# Minibinder design against ribosomal protein L7Ae

The surface covered by the binder is a largely helical face of the 50S ribosomal protein L7Ae from Candidatus Lokiarchaeota. One stretch of it is polar and rich in charged side chains, and the other mixes proline, isoleucine and methionine with a few glutamates. The binder is a 67-residue minibinder with three helices.

Target sequence: MSYVDYDVPDALKNKVLDFVKNTVKKNGRIKKGMNECTKSIERSKAKLVVIASDISPAEIVMHLPPIAQEKKIPYVFVNTKAELGKAAEIHTPCSALAILEFDKSIEADFKEILKQTSNLRK

Starting binder: SREELREQLVEAYFEVRMAYYGGRDVEEAVRRIVEVLDEMEALGYPEPSEEEIEEIGEEALEIFESQ

This is the structural model for those sequences.
């Protein structure tokens, strides 16, 4: 079984990627990469965790959904490390990232993402 | 040393596998990953890159499969 434990519609994936881009553009706080993402979840600082669906081996990321669930932190999948890295405005693929802070102007988008991910998860 | 801390990460990722496939909570093993990363930072060692994390994961898998 893959670490991707629920299906995310393409529209929601695009909304998440846009939210990442807008968080960066509006001087929000994002922690990028497996180490920082893991730490942000364990420290309960993450508000949203975004995970690429093309990580190999799956075992380096398989812990993210369970610990996010334990901390009651929403997590969502996008298609590729390449597109996630691009959304985060870096030149390297990004396996996972955590959003810690974002500008109030995009709070409605955040709430919509939470609503849709909540409806999709078991 | 950094090499000793890296070996602790391999062990922690191995423990994640054991817990995950054993249907147990991964929380303790993940806490250990974070503790090792924090110690690397405190000692001024570079944390593993994404590529090195992939290598660590493969080493943990090899240990798991040898059992």
């Amino acid at each position: 079984m893959s670490y991707v434990d629920y299906d995310v519609p393409d529209a929601l994936k695009n909304k998440v990627l846009d939210f990442v881009k807008n968080t960066v553009k509006k001087n929000g706080r994002i922690k990028k990469g497996m180490n920082e993402c893991t730490k942000s979840i364990e420290r309960s600082k993450a508000k949203l965790v975004v995970i690429a669906s093309d990580i190999s081996p799956a075992e380096i990321v398989m812990h993210l959904p369970p610990i996010a669930q334990e901390k009651k932190i929403p997590y969502v999948f996008v298609n590729t490390k390449a597109e996630l890295g691009k959304a985060a405005e870096i030149h390297t693929p990004c396996s996972a990232l955590a959003i810690l802070e974002f500008d109030k102007s995009i709070e409605a988008d955040f709430k919509e993402i939470l609503k849709q991910t909540s409806n999709l998860r078991k | 040393s950094r090499e000793e801390l890296r070996e602790q990460l391999v062990e922690a990722y191995f423990e994640v596998r054991m817990a995950y496939y054993g249907g147990r909570d991964v929380e303790e093993a993940v806490r250990r990953i974070v503790e090792v990363l924090d110690e690397m930072e405190a000692l001024g060692y570079p944390e593993p890159s994404e590529e090195e994390i992939e290598e660590i994961g493969e080493e943990a898998l090899e240990i798991f499969e040898s059992q």

All structures here are computed, and every verdict on binding comes from a prediction of the interface, not from a measurement. Each step mutates the current lead, initially the starting binder, and is judged against it.

## Step 1: V30I, E50K, I53F and E54H

With V30I, E50K, I53F and E54H together, the modelled interface deteriorates sharply. In the current lead, Val30 on helix 2 rests against the target's Glu42, His63 and Ile67. On helix 3, Glu50 hydrogen-bonds to target Ser95 and the backbone of Met34, while Ile53 and Glu54 lie against target Ile60 and Pro57, respectively.

The variant cannot be placed reliably on the target, so its contacts are unknown. Crowding by larger side chains or the charge reversal at position 50 could be responsible. The mutations are dropped.

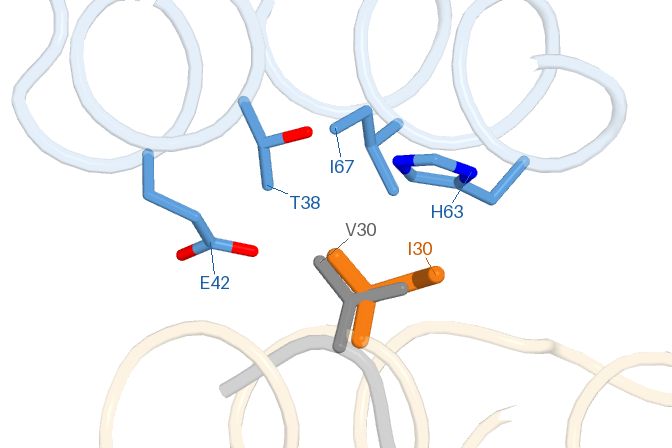
V30I beside target Thr38, Glu42, His63 and Ile67, with the old side chain in gray, the new one in orange and target residues in blue. These views use one predicted model apiece and draw its polar contacts as dashes; only those that persist from model to model count as bonds in the text.

## Step 2: V26L and E27A

V26L and E27A, near the start of helix 2, are computed to be neutral. The binder's Leu26 keeps valine's contact with target Pro66 and also reaches Ile67. Ala27 removes a negative charge near target Glu70 but makes no lasting contact, and binder Tyr21 comes away from target Met62. Small gains and losses may cancel, and the current lead stays.

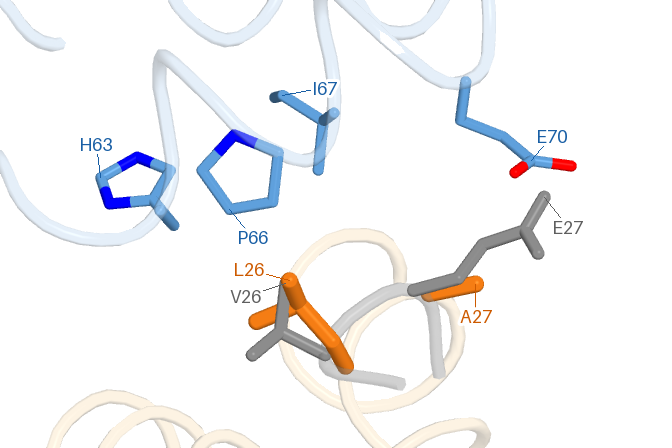
V26L and E27A with target His63, Pro66, Ile67 and Glu70.

## Step 3: R17F, Y20L, E47D and P48L

The combination of R17F, Y20L, E47D and P48L is computed to be unfavorable. On helix 1, Phe17 lies against target Glu59 but cannot form arginine's salt bridge. Leu20 retains target Met62 without reaching Pro66 as tyrosine does.

In the binder's loop, the shorter Asp47 loses the salt bridge to target Lys39, and Leu48 lacks the backbone hydrogen bond that Pro48 makes to target Asn35. Binder Ile53 also shifts from target Ile60 toward Met34 and Asn35. The losses are too widespread to blame on one mutation, and none is kept.

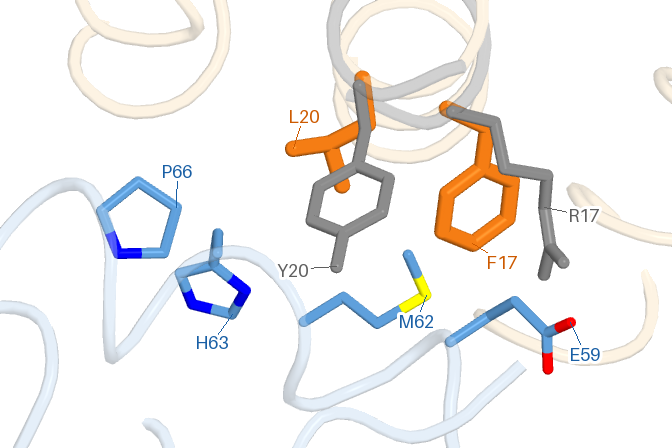
Y20L and R17F with target Glu59, Met62, His63 and Pro66.

## Step 4: L37K and G57K

L37K with G57K is computed to be strongly unfavorable and is discarded. In the current lead, Leu37 on helix 2 sits against the target's Asn35 and Lys39, and Gly57 on helix 3 just grazes target Ile60. No trustworthy binding pose emerges for the variant. Lys37 might repel target Lys39, and there may be too little room for a long side chain at position 57.

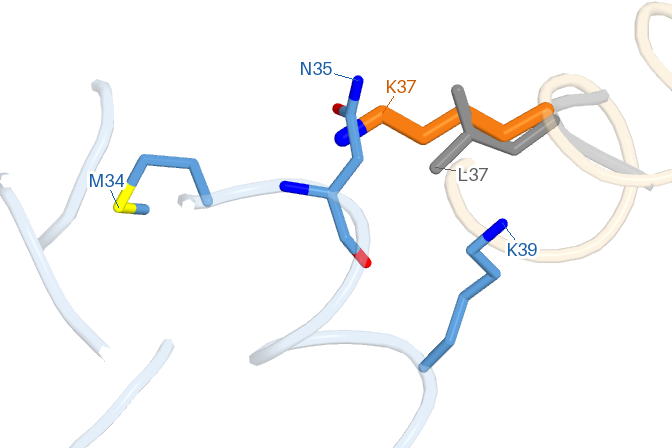
L37K near target Met34, Asn35 and Lys39, with the variant superimposed on the earlier design's pose.

## Step 5: Q8A and L61R

The modelled interface improves with Q8A and L61R, and this variant becomes the current lead. Position 8 on helix 1 has no persistent target contact before or after. Leu61 on helix 3 has none either, but Arg61 reaches target Glu59. A long, positive side chain suits that acidic neighbor and is the likelier source of the gain, although Ala8 could contribute by stabilizing its helix.

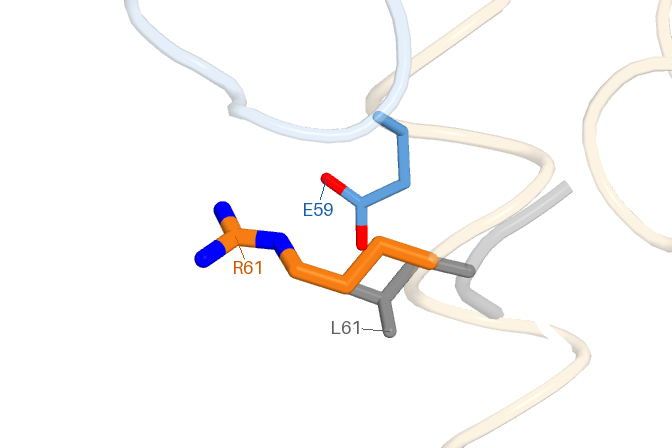
L61R and target Glu59.

## Step 6: R17K and E54N

Adding R17K and E54N is computed to be favorable, and both are carried forward. The binder's Lys17 does what arginine does, lying against target Glu59 and Met62 and forming a salt bridge with Glu59. Asn54 stays on target Pro57 but gives up glutamate's salt bridge to target Lys81. Binder Arg61 now touches Pro57 too. The contacts explain the gain only weakly, though they suggest that the Lys81 bridge is dispensable.

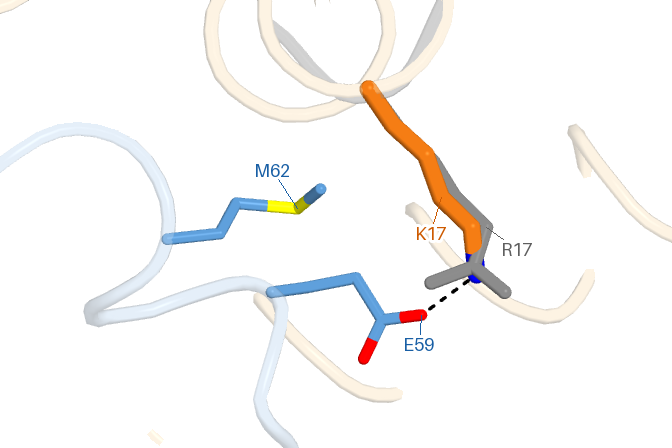
R17K with target Glu59 and Met62.

## Step 7: V30N and E50T

V30N and E50T make the modelled interface deteriorate markedly, and neither is retained. The binder's Val30 fits against target His63 and Ile67, whereas Asn30 keeps Ile67, loses His63 and hydrogen-bonds to target Glu42. Thr50, shorter than glutamate, loses the hydrogen bond to target Ser95, and binder Arg61 leaves target Pro57. A polar amide may be a poor substitute for valine in a partly hydrophobic site, but the change at position 50 could matter as much.

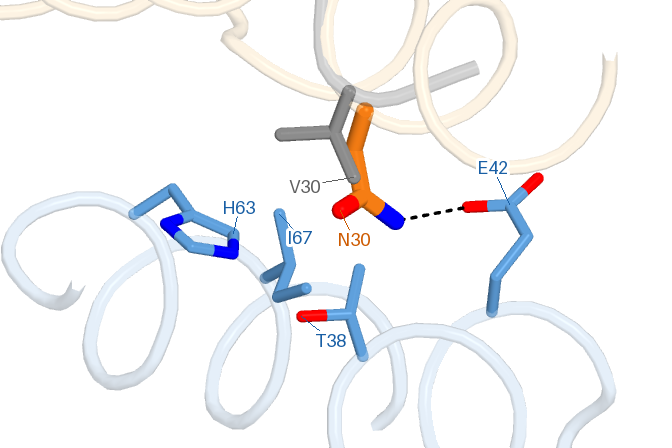
V30N among target Thr38, Glu42, His63 and Ile67.

## Step 8: Y13E and L37M

The pair Y13E and L37M is computed to be highly unfavorable and is set aside. Tyr13 on helix 1 covers target Ile60, while Glu13 leaves that hydrophobic residue and only brushes the like-charged target Glu59. Binder Val16 and Lys17 also lose their hold on target His63 and Met62, respectively. Met37 preserves leucine's contacts with target Asn35 and Lys39, so the loss of the aromatic ring looks the more probable cause.

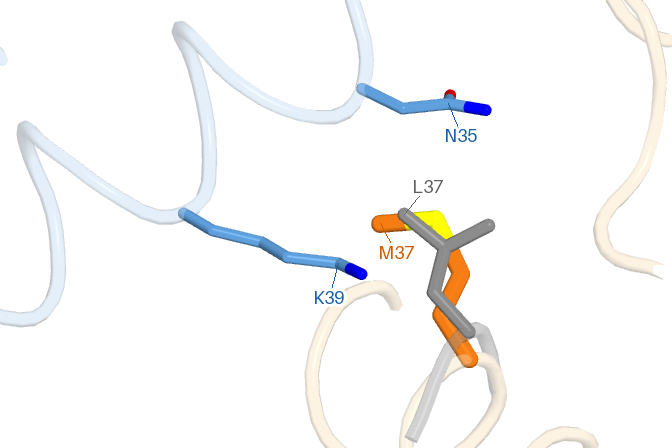
L37M with target Asn35 and Lys39.

## Step 9: V16Y, E27K, I53M and R61Q

When V16Y, E27K, I53M and R61Q are combined, the modelled interface deteriorates severely. Some changes look helpful: Tyr16 on helix 1 touches target Met62 as well as His63, and Lys27 turns repulsion from target Glu70 into a salt bridge.

However, Met53 moves from target Ile60 to Met34, and the uncharged Gln61 cannot keep the salt bridge to target Glu59. Binder Lys17, Val26 and Val30 lose contact with target Met62, Pro66 and His63, respectively, perhaps because the bulky tyrosine pushes the surfaces apart. The current lead is unchanged.

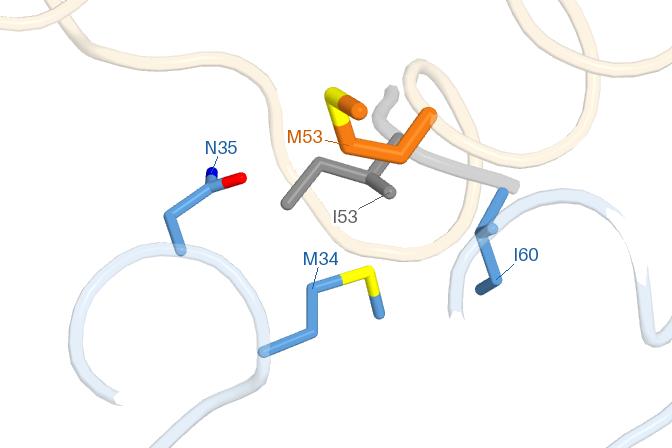
I53M with target Met34, Asn35 and Ile60.

## Step 10: E47Q and R61K

E47Q together with R61K is computed to be unfavorable and is not adopted. Gln47 relieves the binder loop's repulsion from target Glu36 but sacrifices its salt bridge to Lys39. The binder's Lys61 still touches target Glu59, yet lacks arginine's salt bridge and its contact with target Pro57, which binder Asn54 also loses. Either broken ion pair could account for the result. Positive charge alone does not reproduce arginine's contacts here.

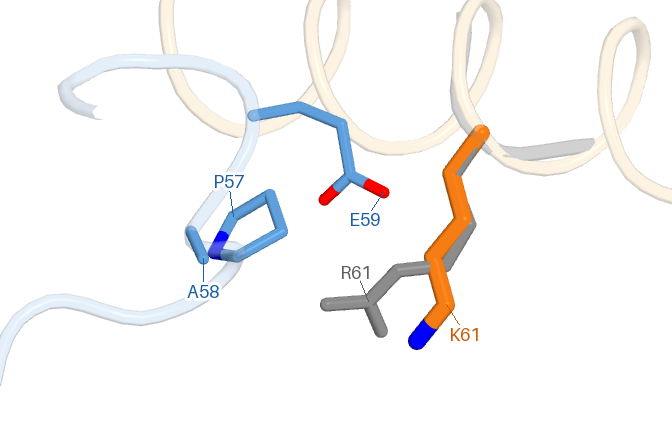
R61K with target Pro57, Ala58 and Glu59.

## Step 11: L37A and E41Q

The modelled interface deteriorates greatly under L37A and E41Q, so both are dropped. The binder's small Ala37 touches target Asn35 but no longer Lys39. That lysine gains a hydrogen bond from binder Gln41, where glutamate is only marginally in contact, and switches its salt bridge from binder Glu47 to Asp38. Binder Pro48 loses its backbone hydrogen bond to Asn35. The new polar links apparently do not make up for the lost leucine packing and loop contacts.

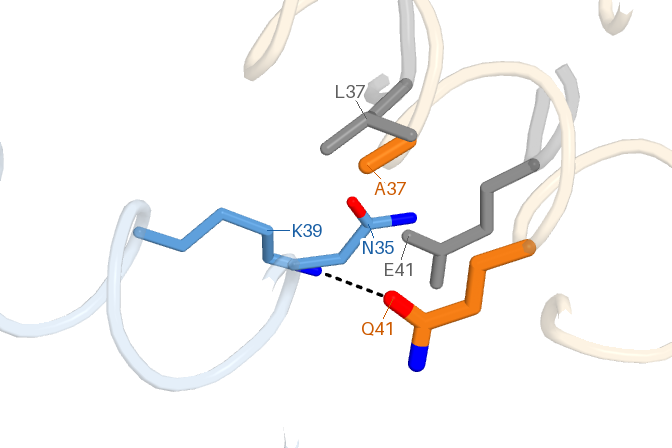
L37A and E41Q with target Asn35 and Lys39.

## Step 12: L37D and G57S

L37D and G57S are computed to be very unfavorable, leaving the current lead in place. The binder's Asp37 seems well matched, with a hydrogen bond to target Asn35 and a salt bridge to Lys39. Ser57, like glycine, has only glancing contact.

Elsewhere, binder Tyr13 slides from target Ile60 to Met34, Lys17 loses its bridge to target Glu59, and Pro48 loses its bond to Asn35. Partly burying a charge or adding bulk at position 57 may displace the binder, and this step cannot distinguish the two.

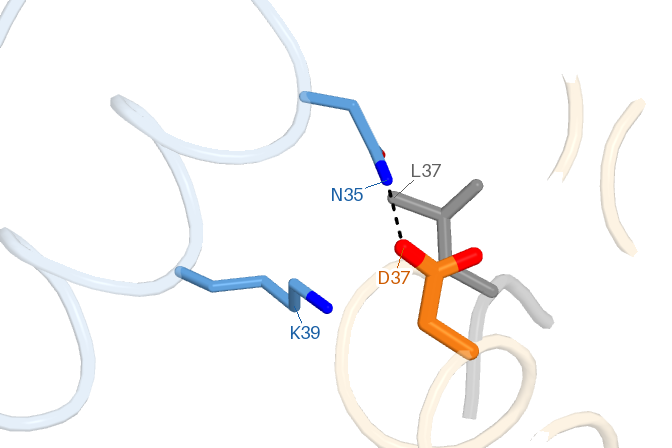
L37D with target Asn35 and Lys39.

## Step 13: R31K

R31K leaves the modelled interface essentially unchanged and is not kept. Both arginine and lysine at this helix 2 position only skim target Glu42, consistent with a peripheral site where one basic residue serves as well as another.

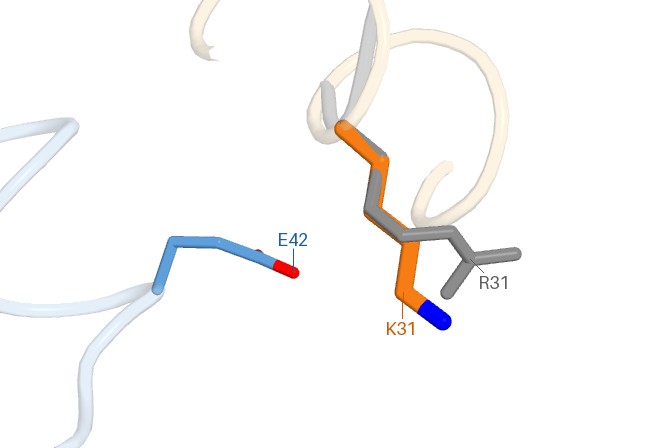
R31K and target Glu42.

## Step 14: R31N

R31N is computed to be neutral, and the current lead keeps its arginine. The binder's Asn31 makes the same faint contact with target Glu42. Binder Glu27 gains a salt bridge to target Lys71 while Arg61 leaves target Pro57. Position 31 does not appear to need a positive charge at all.

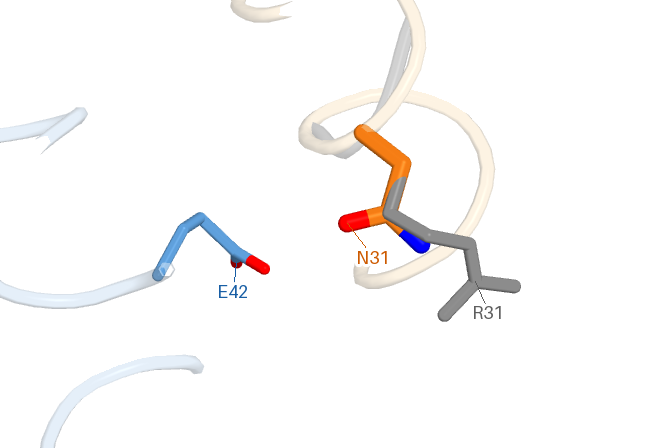
R31N and target Glu42.

## Step 15: E58L

With E58L alone, the modelled interface improves, giving a new current lead. Both side chains at this helix 3 position lie against target Pro57, but leucine offers a nonpolar surface that plausibly suits the proline ring better than a carboxylate does. The gain comes even though binder Arg61 loses its own contact with Pro57.

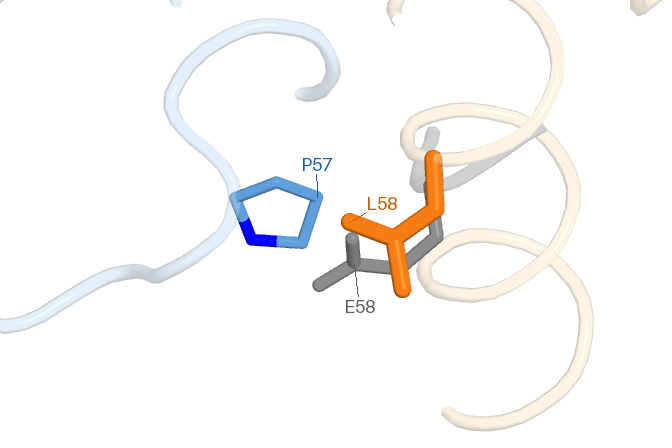
E58L and target Pro57.

## Step 16: E27S

E27S makes no appreciable difference to the modelled interface and is not carried forward. The binder's Glu27 sits near the like-charged target Glu42, whereas Ser27 only brushes Glu42 and Glu70. The repulsion is probably mild at this edge of the site, so removing it gains little.

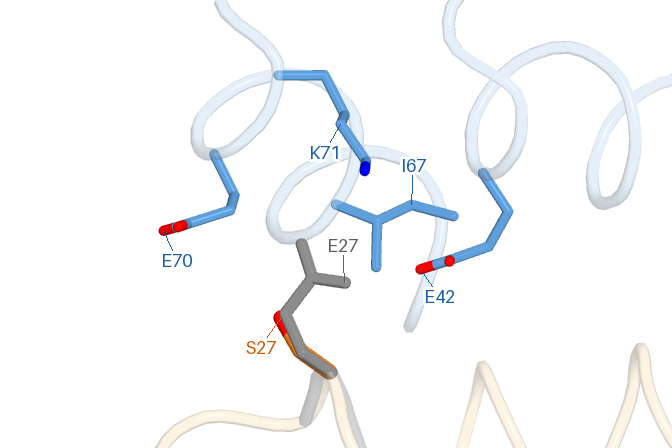
E27S with target Glu42, Ile67, Glu70 and Lys71.

## Step 17: E50L, N54M, L58S and R61Y

The helix 3 mutations E50L, N54M, L58S and R61Y are computed to be strongly unfavorable as a set, and are discarded. Leu50 cannot make glutamate's hydrogen bonds to target Ser95 and the Met34 backbone. Met54 stays on target Pro57, but Ser58 loses it, and Tyr61 gives up the salt bridge to target Glu59. Helix 1 also slips from target Met62 and His63. Helix 3 seems to need polar and nonpolar groups in particular places, though individual effects are unresolved.

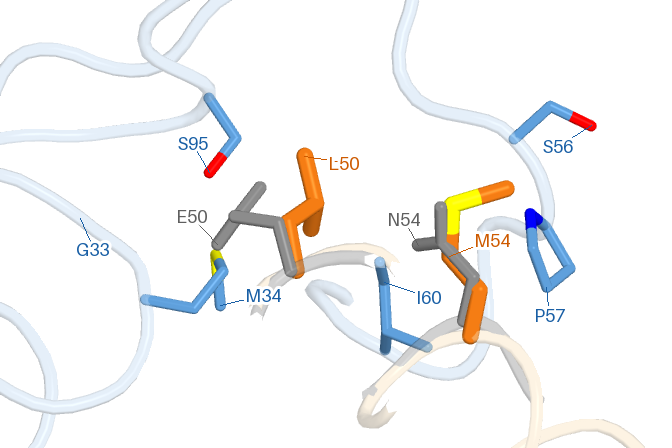
E50L and N54M with target Gly33, Met34, Ser56, Pro57, Ile60 and Ser95.

## Step 18: E15Q, M18I, D25S and N54Q

E15Q, M18I, D25S and N54Q together are computed to be favorable, and the variant takes over as the current lead. Positions 15 and 18 on helix 1 make no sustained target contact in either form. In the loop that follows, Ser25 replaces aspartate's repulsion from target Glu70 with a hydrogen bond. The binder's Gln54, longer than asparagine, spans target Pro57 and Ile60.

Helix 2 also gains contacts, with Val26 and Glu27 meeting target Ile67 and Val34 meeting Thr38. Ser25 and Gln54 are the plausible contributors, but neither is tested alone.

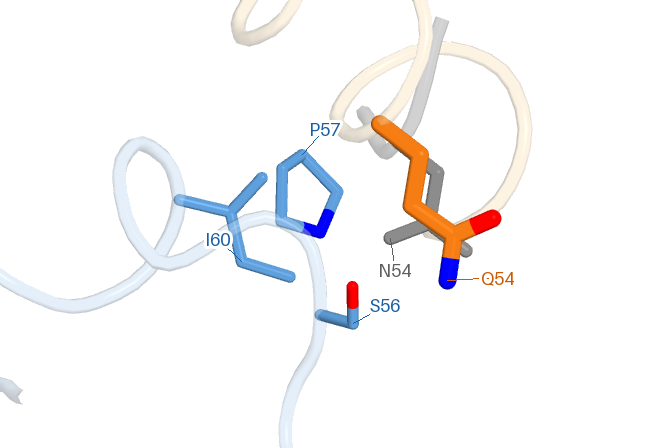
N54Q with target Ser56, Pro57 and Ile60.

## Step 19: V16H and S25W

After V16H and S25W, the modelled interface deteriorates steeply, and neither is kept. The binder's His16 adds target Met62 to valine's contact with His63. Trp25 loses serine's hydrogen bond to target Glu70, and binder Val26 separates from target Ile67. As with Tyr16 earlier, a ring at position 16 touches more of the target within a poorer variant. Crowding is a possible cause, as is the lost hydrogen bond.

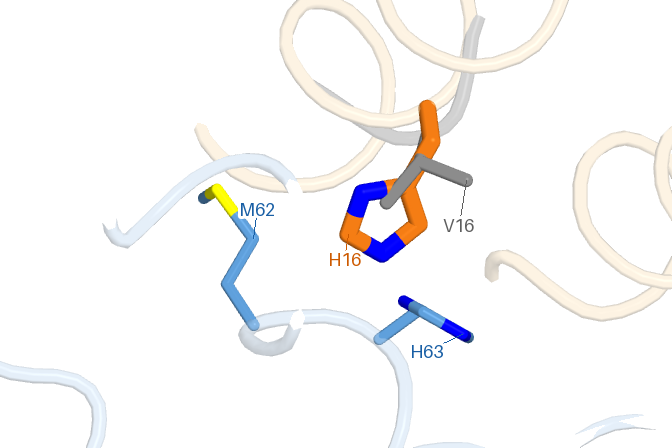
V16H with target Met62 and His63.

## The resulting design

The best design overall is the one from step 18, which carries Q8A, E15Q, R17K, M18I, D25S, E54Q, E58L and L61R relative to the start. Its interface is modelled with confidence and is predicted to be far better than that of the starting binder.

Final binder: SREELREALVEAYFQVKIAYYGGRSVEEAVRRIVEVLDEMEALGYPEPSEEEIQEIGLEAREIFESQ

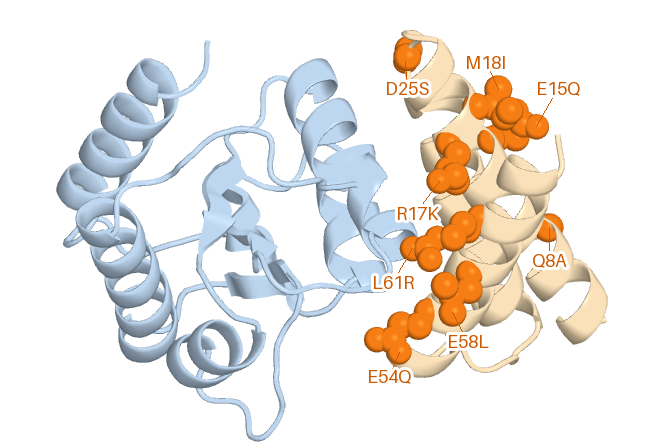
The whole final complex, with the target in pale blue, the binder in pale orange and side chains that differ from the start as orange spheres.

## What this target wants from a binder

The predictions favor a preserved nonpolar core. Binder Tyr13 and Ile53 cover target Ile60, and Tyr20 and Tyr21 lie on target Met62. Compact valines at 16, 26 and 30 meet the target's His63, Pro66 and Ile67, while Val34 and Leu37 rest against its stretch from Asn35 to Glu42. Leucine at binder position 58, facing target Pro57, is the only gain traced to a single mutation.

Around this core, they favor matched polar partners. Binder Lys17 and Arg61 pair with target Glu59, Glu47 with target Lys39, and Asp38 with target Arg43. Binder Ser25, Pro48 (through its backbone) and Glu50 hydrogen-bond to target Glu70, Asn35 and Ser95, respectively, and a neutral Gln54 bridges target Pro57 and Ile60. Binder position 31 tolerates lysine or asparagine, and position 27 tolerates serine.

The predictions argue against replacing Tyr13, Val30, Leu37, Glu47 or Glu50, enlarging Val16 or Gly57, and exchanging Arg61, although all of this evidence comes from combined mutations. They favor keeping the existing packing over adding a salt bridge or hydrogen bond at its expense.